Side-chain replacements in a minibinder against a ParB/Sulfiredoxin domain-containing protein

The target was a ParB/Sulfiredoxin domain-containing protein from Candidatus Poseidoniales, possibly a single domain of it.

Target sequence: MGIDAYMMSNLPPINNSELFSNGDMEWSLINIDILLPHEETIPTRLQEMREKLVKQGFFHKPILIDKTTKTILDGHHKYRASIELNLNLIPVIEVEYLNNDNIKLELWPWSDFSNVTKQDVLLWAQSHRLYPPKTTRHTVDFLIPRIRIPLADLANSITI

Starting binder, 64 residues: MEEDEFKAILKYYLELLREFEASGGSYREFAKAWREFVRENSSKVDRYIEAAERRQRRRRRRRQ

Predicted complex (target, then binder):
Amino acid sequence: MGIDAYMMSNLPPINNSELFSNGDMEWSLINIDILLPHEETIPTRLQEMREKLVKQGFFHKPILIDKTTKTILDGHHKYRASIELNLNLIPVIEVEYLNNDNIKLELWPWSDFSNVTKQDVLLWAQSHRLYPPKTTRHTVDFLIPRIRIPLADLANSITI
Amino acid sequence: MEEDEFKAILKYYLELLREFEASGGSYREFAKAWREFVRENSSKVDRYIEAAERRQRRRRRRRQ
Repeated sequence: MGIDAYMMSNLPPINNSELFSNGDMEWSLINIDILLPHEETIPTRLQEMREKLVKQGFFHKPILIDKTTKTILDGHHKYRASIELNLNLIPVIEVEYLNNDNIKLELWPWSDFSNVTKQDVLLWAQSHRLYPPKTTRHTVDFLIPRIRIPLADLANSITI
Repeated sequence: MEEDEFKAILKYYLELLREFEASGGSYREFAKAWREFVRENSSKVDRYIEAAERRQRRRRRRRQ
């Protein structure tokens, strides 16, 4: 665990005292303000996602983020919808993104990009730069748990 | 060339986050401070982004 172990030892605890397990993968609630996107959303898909969340009243699937940088790897539409709904927390699965064969980064074939690395994704996010929609696709070789978290619980923290 | 500049940026990001949490700051304030840092260093950041973007772009289009 080279880099990840070092980062964990040097990073103060972020409100992660509550780890939850639903099947094979642990997920947690994280303050949405710490998350960094790397890709633009599609306006119509964003609207559909927001309406779906409101109609269902529950968050059913955590988004995928890099543990070290809090970069969003998958779930940009859910993230943006959550901001528009004024949620303070969002369910996430944190992965060690760099040097992790369980997380695959692929590029859509008709995008303007042909050589994007995992480091590039993180650089974009930290620099507040966004790739166009449908540039990257992240796949994992593990099951993403189905969850059922009321939106009220995600809005239920003190905002400063 | 600029071998570990990403790691340097990442390390600085984590040091700022650690500092902010120790001082009792909010994540919203941290996010604002980081955005300001990127803005204040925009020429260096833009240089890294531009270099990476050149490597990433498909070479299917003819130059103007």

The site centred on the target helix running from Gln119 to Ser127. Flanking it were a loop carrying Asp112 and Phe113 and another carrying His128 and Arg129, with a further patch around Asp33, Ile34 and Thr69. The binder met this surface with two helices and an arginine-rich tail. All structures and effects on binding came from computation, and none was measured experimentally. Each design was made from the working design, meaning the best so far, which at first was the starting binder.

Design 1. In the Ile49Tyr variant, the binder's predicted hold on the target was far weaker. Ile49, in the binder's second helix, had rested against target Leu123, Trp124, Ser127 and Arg129. The variant could not be placed reliably, so its contacts were unknown. A large aromatic ring may not have fitted where the compact, branched side chain sat.

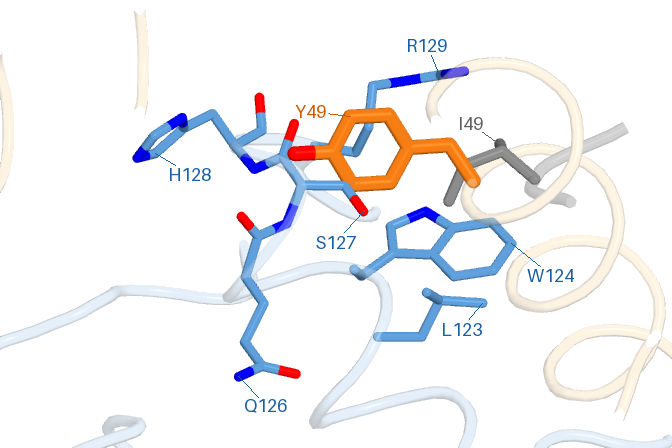
Ile49Tyr overlaid on the earlier pose, with the old side chain in gray, the new one in orange and target residues, including Leu123, Trp124, Ser127 and Arg129, in blue. Only one of the repeated predictions is pictured each time, with dashes for its possible hydrogen bonds; the discussion ignores those that don't recur across predictions.

Design 2. With Glu21Arg and Arg59Glu included, the binder was expected to fall far short of the working design. Neither Glu21 in the first helix nor Arg59 in the tail had kept a steady contact with the target, and the variant had no dependable binding geometry. The contacts did not explain the cost of these two charge reversals.

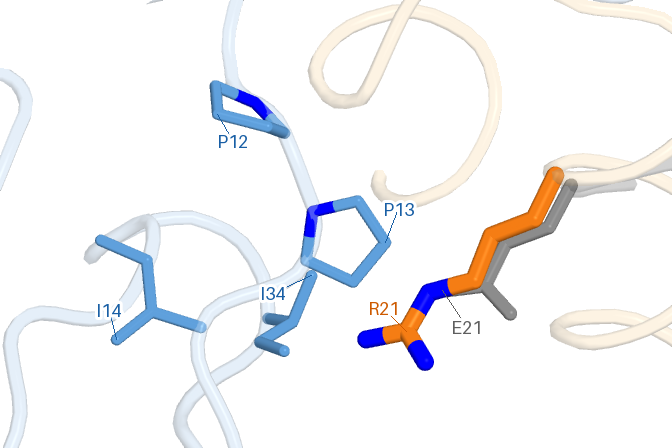
Glu21Arg with target Pro12, Pro13, Ile14 and Ile34.

Design 3. The computed effect of Leu17Tyr on binding was strongly unfavorable. Leu17, in the binder's first helix, had made a hydrophobic contact with target Ile34. With tyrosine, the binder's placement became uncertain, perhaps because the longer, hydroxyl-tipped side chain was hard to accommodate.

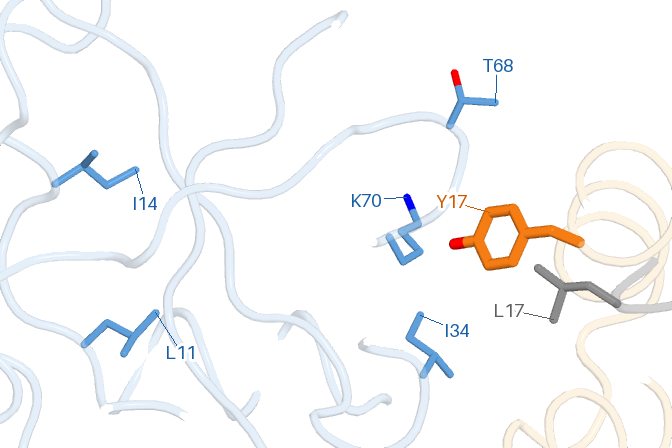
Leu17Tyr with target Leu11, Ile14, Ile34, Thr68 and Lys70.

Design 4. For Tyr13Val with Glu21Trp, the prediction was binding much weakened relative to the working design. Binder Tyr13 had lain against target Leu36 and Thr69, while Glu21 had no regular partner. No trustworthy complex emerged. Valine has less reach than tyrosine and is a poor helix former, but its effect could not be separated from the tryptophan's.

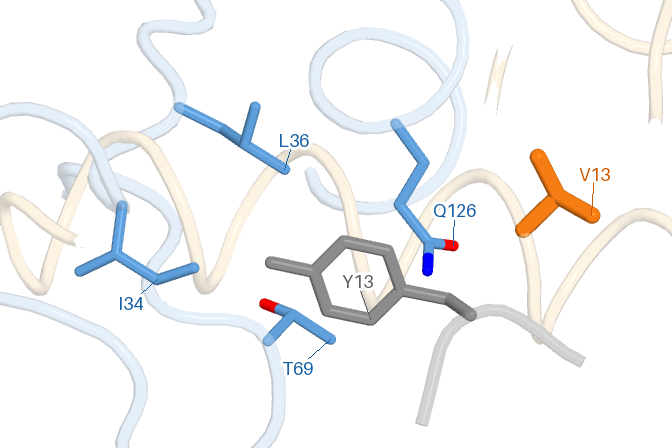
Tyr13Val overlaid on the earlier pose, with target Ile34, Leu36, Thr69 and Gln126.

Design 5. In the variant carrying Ile9Leu and Gln56Ser, the modelled hold on the target was stronger, and this became the working design. Binder position 9 only grazed target Leu123 and Gln126, before and after. Gln56, at the end of the second helix, had nestled among target Phe113, Asn115, Val116, Asp120, Trp124 and Tyr131, hydrogen bonding to Asp120 and Tyr131. Serine kept just the packing against Asn115 and Val116 and the backbone hydrogen bonds to Ser114 and Asn115. The contacts did not account for the gain, though they suggested that the glutamine side chain was dispensable.

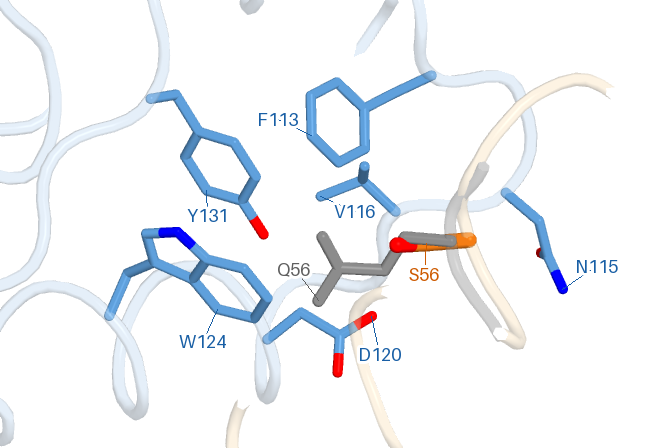
Gln56Ser with target Phe113, Asn115, Val116, Asp120, Trp124 and Tyr131.

Design 6. As long as it carried Ile49Asp and Arg58Asn, the binder was predicted to underperform the working design by a wide margin. Binder Ile49 had covered the surface around target Leu123 and Trp124, and Arg58 had hydrogen bonded to the target backbone from Ser111 to Phe113. The new arrangement was unresolved. Burying a carboxylate and shortening the tail's hydrogen bond donor were both plausible costs.

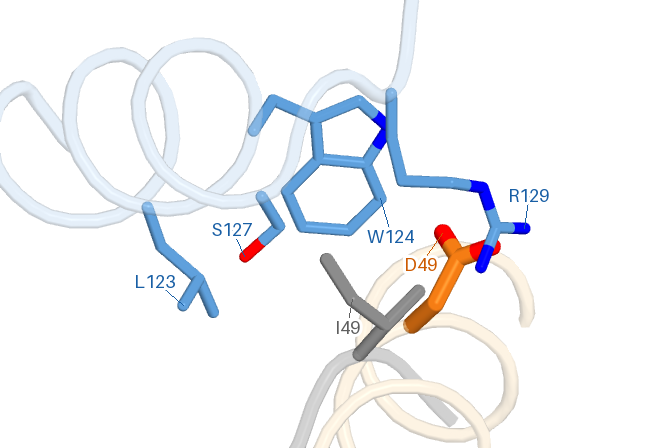
Ile49Asp overlaid on the earlier pose, with target Leu123, Trp124, Ser127 and Arg129.

Design 7. Arg58Glu alone had an unfavorable computed effect on binding. Arginine's hydrogen bonds along target Ser111 to Phe113 gave way to a backbone hydrogen bond with Ser114. Binder Arg57 also lost its salt bridge to target Asp112, and Ser56 its contact with target Val116. Glutamate's side chain cannot donate to backbone carbonyls, and its charge probably suited this acidic loop poorly.

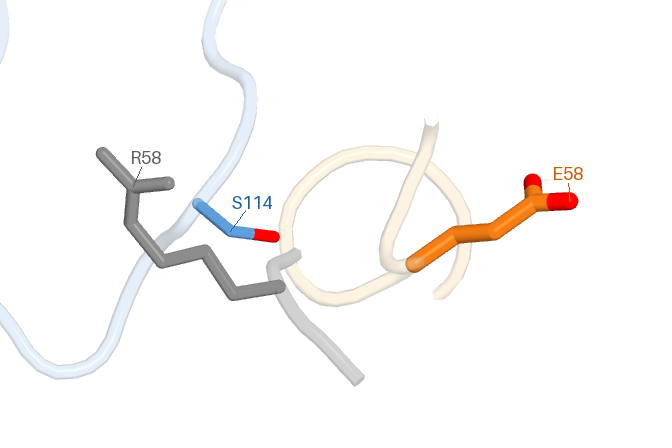
Arg58Glu beside target Ser114, with the old binder overlaid on the new pose.

Design 8. For Arg35Asn, the computed call was binding greatly weakened relative to the working design. Arg35, in the binder's second helix, had leaned on target His128. The variant gave no credible placement, and asparagine may have been too short to preserve that contact.

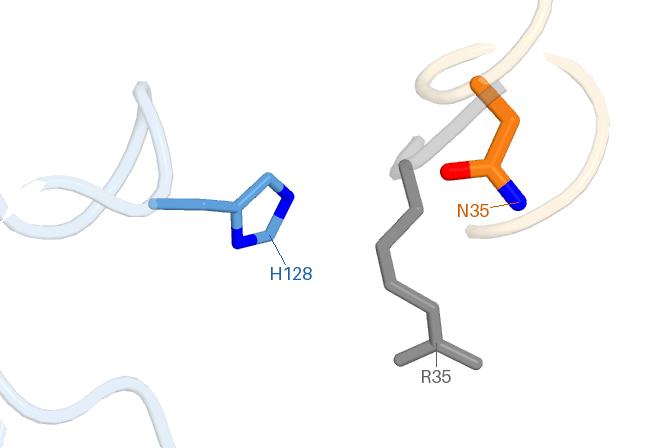
Arg35Asn overlaid on the earlier pose, with target His128.

Design 9. In the Leu10His variant, the binder's predicted hold was stronger, and the replacement was carried forward. Leu10, in the first helix, had only brushed target Thr69 and Gln126. Histidine formed a hydrogen bond to Gln126, although binder Ser56 lost its contact with target Val116. The gain probably came from giving the glutamine a polar partner, which leucine could not be.

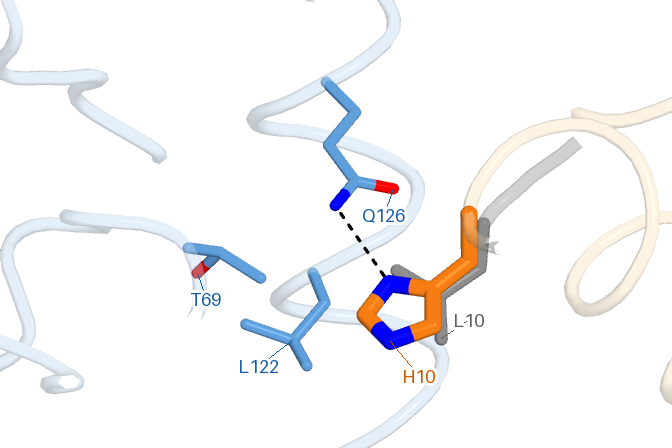
Leu10His with target Thr69, Leu122 and Gln126.

Design 10. With Val38Gly and Arg55Leu included, the binder was expected to trail far behind the working design. In the second helix, Val38 had touched target Ser127 and His128, and Arg55 had formed a salt bridge with target Asp120. The new complex was too uncertain to read. Glycine removes packing surface and loosens helices, while leucine cannot pair with a charge, so either could have contributed.

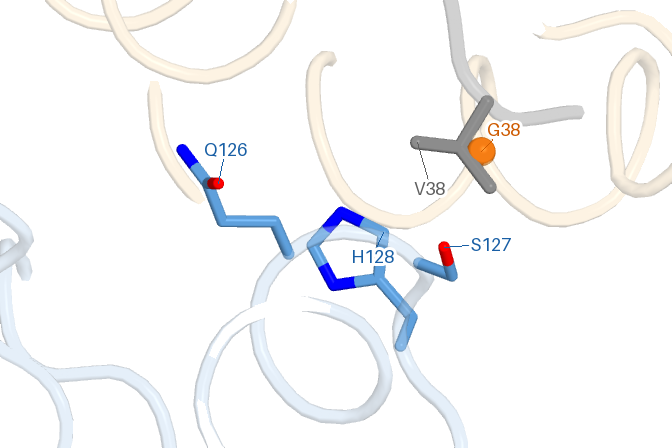
Val38Gly with target Gln126, Ser127 and His128.

Design 11. The computed effect of Phe6Trp with Tyr48Phe was essentially null, and neither was kept. Tryptophan at binder position 6 retained target Gln119 and Leu123 but lost Leu122. Position 48 met target Leu123 with or without its hydroxyl, and binder Ser56 regained target Val116. These aromatic exchanges appeared to be tolerated as a pair.

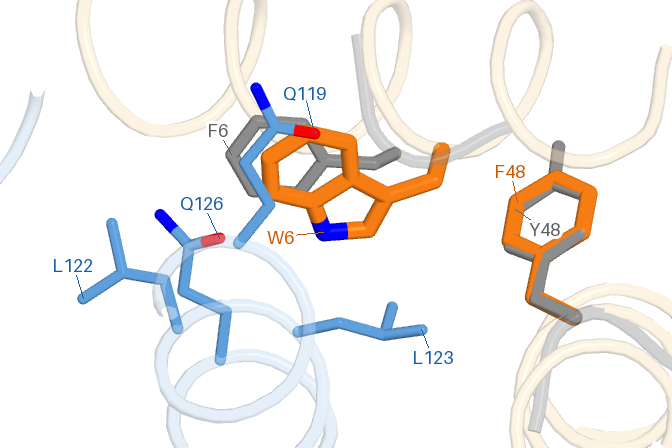
Phe6Trp and Tyr48Phe with target Gln119, Leu122, Leu123 and Gln126.

Design 12. For Glu5Pro with Arg28Glu, the prediction was binding sharply weakened relative to the working design. Binder Glu5 had no lasting target contact, whereas Arg28 had a salt bridge to target Asp33. The variant found no convincing position. Glutamate would have faced a like charge, and proline could also have disturbed the first helix.

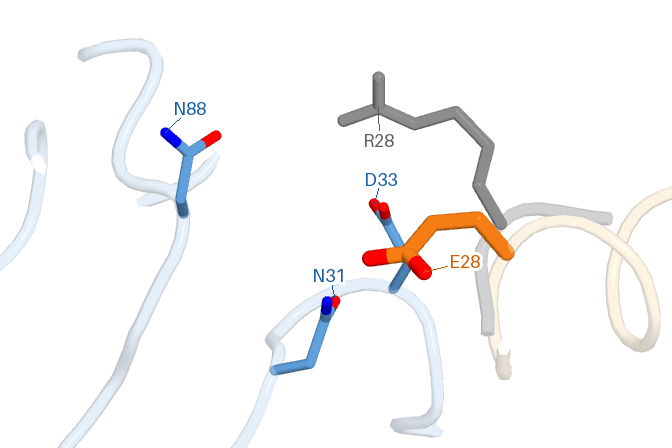
Arg28Glu overlaid on the earlier pose, with target Asn31, Asp33 and Asn88.

Design 13. In the variant with Leu9Gly and Tyr27Ile, the modelled hold was far weaker. Binder Leu9 by then lay against target Gln126, which glycine scarcely reached. Ile27, in the second helix, kept tyrosine's contacts with target Asn31 and Ile34 and added Asp33. Elsewhere, binder Leu14, Leu17 and Ser56 gained contacts while Phe6, Arg28 and Val45 lost some. This mixed exchange did not explain so large a drop, though glycine may have destabilized the first helix.

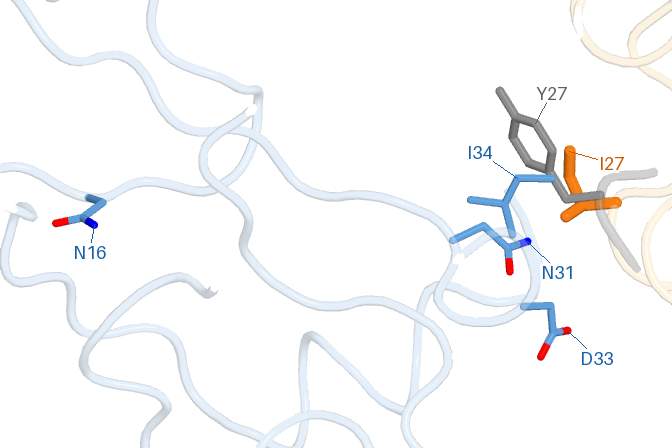
Tyr27Ile with target Asn16, Asn31, Asp33 and Ile34.

Design 14. With Tyr48Trp included, the binder was predicted to underperform the working design. Tyr48, in the second helix, had rested on target Leu123, but tryptophan held no steady contact. Since phenylalanine had preserved the contact in design 11, a single ring seemed to fit here better than the larger indole.

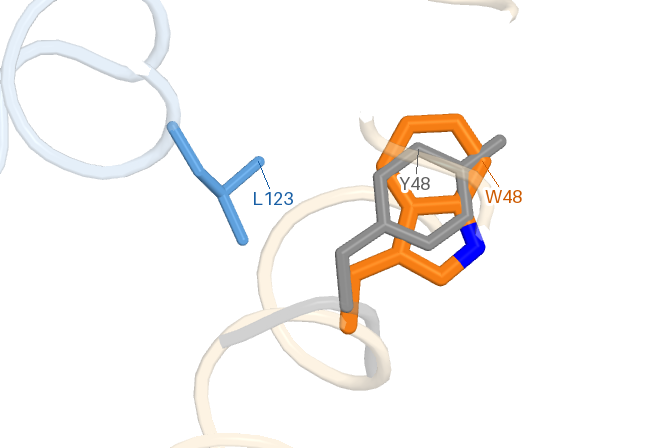
Tyr48Trp with target Leu123.

Design 15. The computed effect of Phe6Ala with Tyr13Phe was favorable, and both entered the working design. Ala6 still touched target Gln119 and Leu123 but not Leu122. Phe13 stayed against target Thr69 and Gln126, giving up Leu36 and the hydrogen bond to the Thr69 backbone. Binder Tyr27 now bonded to that backbone instead, while Lys7 reached target Gln119 and His10 reached target Leu98. Binder Leu14, Tyr27 and Arg28 lost packing against target Thr68, Asn31 and Asp33, respectively. The smaller side chains may have let the helices settle differently, but neither replacement was tested alone.

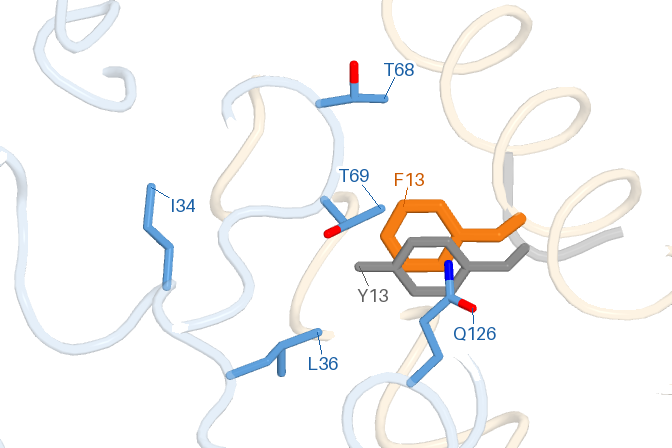
Tyr13Phe with target Ile34, Leu36, Thr68, Thr69 and Gln126.

Design 16. For Glu21Gln with Gly25Arg, the computed call was binding about unchanged relative to the working design, so neither was adopted. Binder position 21 and position 25, in the loop between the helices, had no steady target contact before or after, consistent with the neutral result.

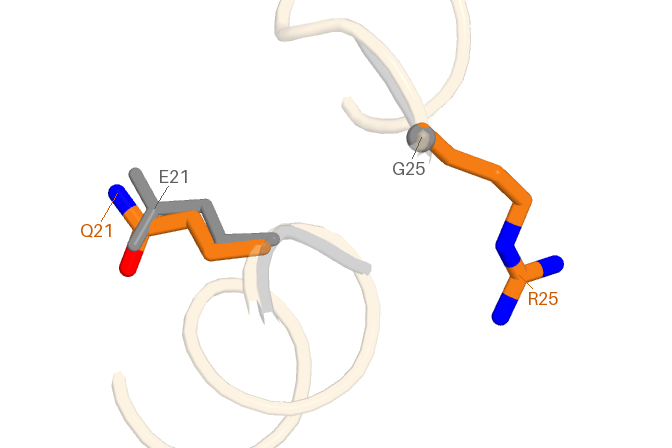
Glu21Gln and Gly25Arg, with no target residue near enough to be drawn.

Design 17. In the variant with Ile49Val and Ser56Gln, the predicted hold was weaker. Valine kept target Leu123, Trp124 and Arg129 but no longer reached Ser127. Glutamine recovered its original contacts, including the hydrogen bonds to target Asp120 and Tyr131. Binder Phe13, Leu14 and Phe30 gained packing, whereas His10 lost target Leu98 and Tyr27 lost target Thr69 and Lys70. The shorter side chain at 49, the longer one at 56, or both could have been responsible.

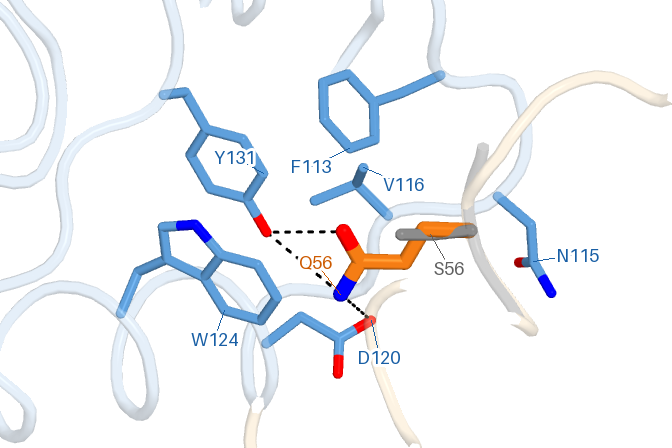
Ser56Gln with target Phe113, Asn115, Val116, Asp120, Trp124 and Tyr131.

The best overall was design 15, which carried Phe6Ala, Ile9Leu, Leu10His, Tyr13Phe and Gln56Ser. It was predicted to bind far better than the starting binder, and its interface was modelled with confidence.

Final binder: MEEDEAKALHKYFLELLREFEASGGSYREFAKAWREFVRENSSKVDRYIEAAERRSRRRRRRRQ

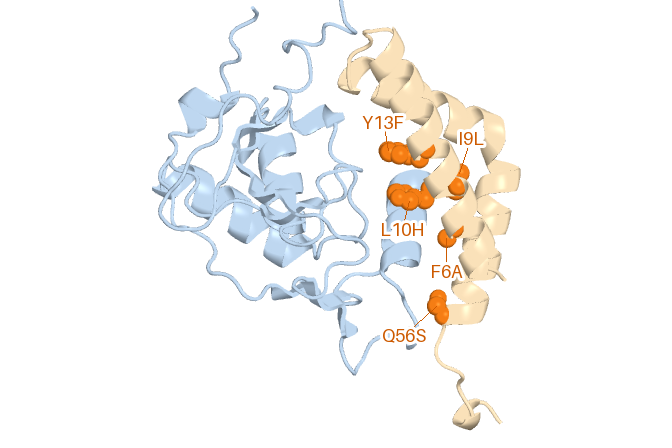
The whole final complex, with the target in pale blue, the binder in pale orange and side chains that differ from the start as orange spheres.

In the binder's second helix, the predictions favored isoleucine at 49 against target Leu123, Trp124, Ser127 and Arg129, a single aromatic ring at 48, and Arg35 and Val38 beside target His128. The best model also matched charges, pairing binder Arg28, Arg55 and Arg57 with target Asp33, Asp120 and Asp112, and binder Asp46 with target Arg129. Binder Ser56 and Arg58 held the backbone of the target loop from Ser111 to Asn115.

In the first helix, they favored histidine at 10 as a hydrogen bond partner for target Gln126, the only gain traced to a single replacement. Ala6 with Phe13, and Leu9 with Ser56, were favored as pairs, showing that smaller side chains could be part of a better design. The predictions disfavored tyrosine at 17 or 49, tryptophan at 48, asparagine at 35 and glutamate at 58. They also went against designs that put glycine or proline in a helix or an acid at 28 or 49, although each of those changes came with a second replacement.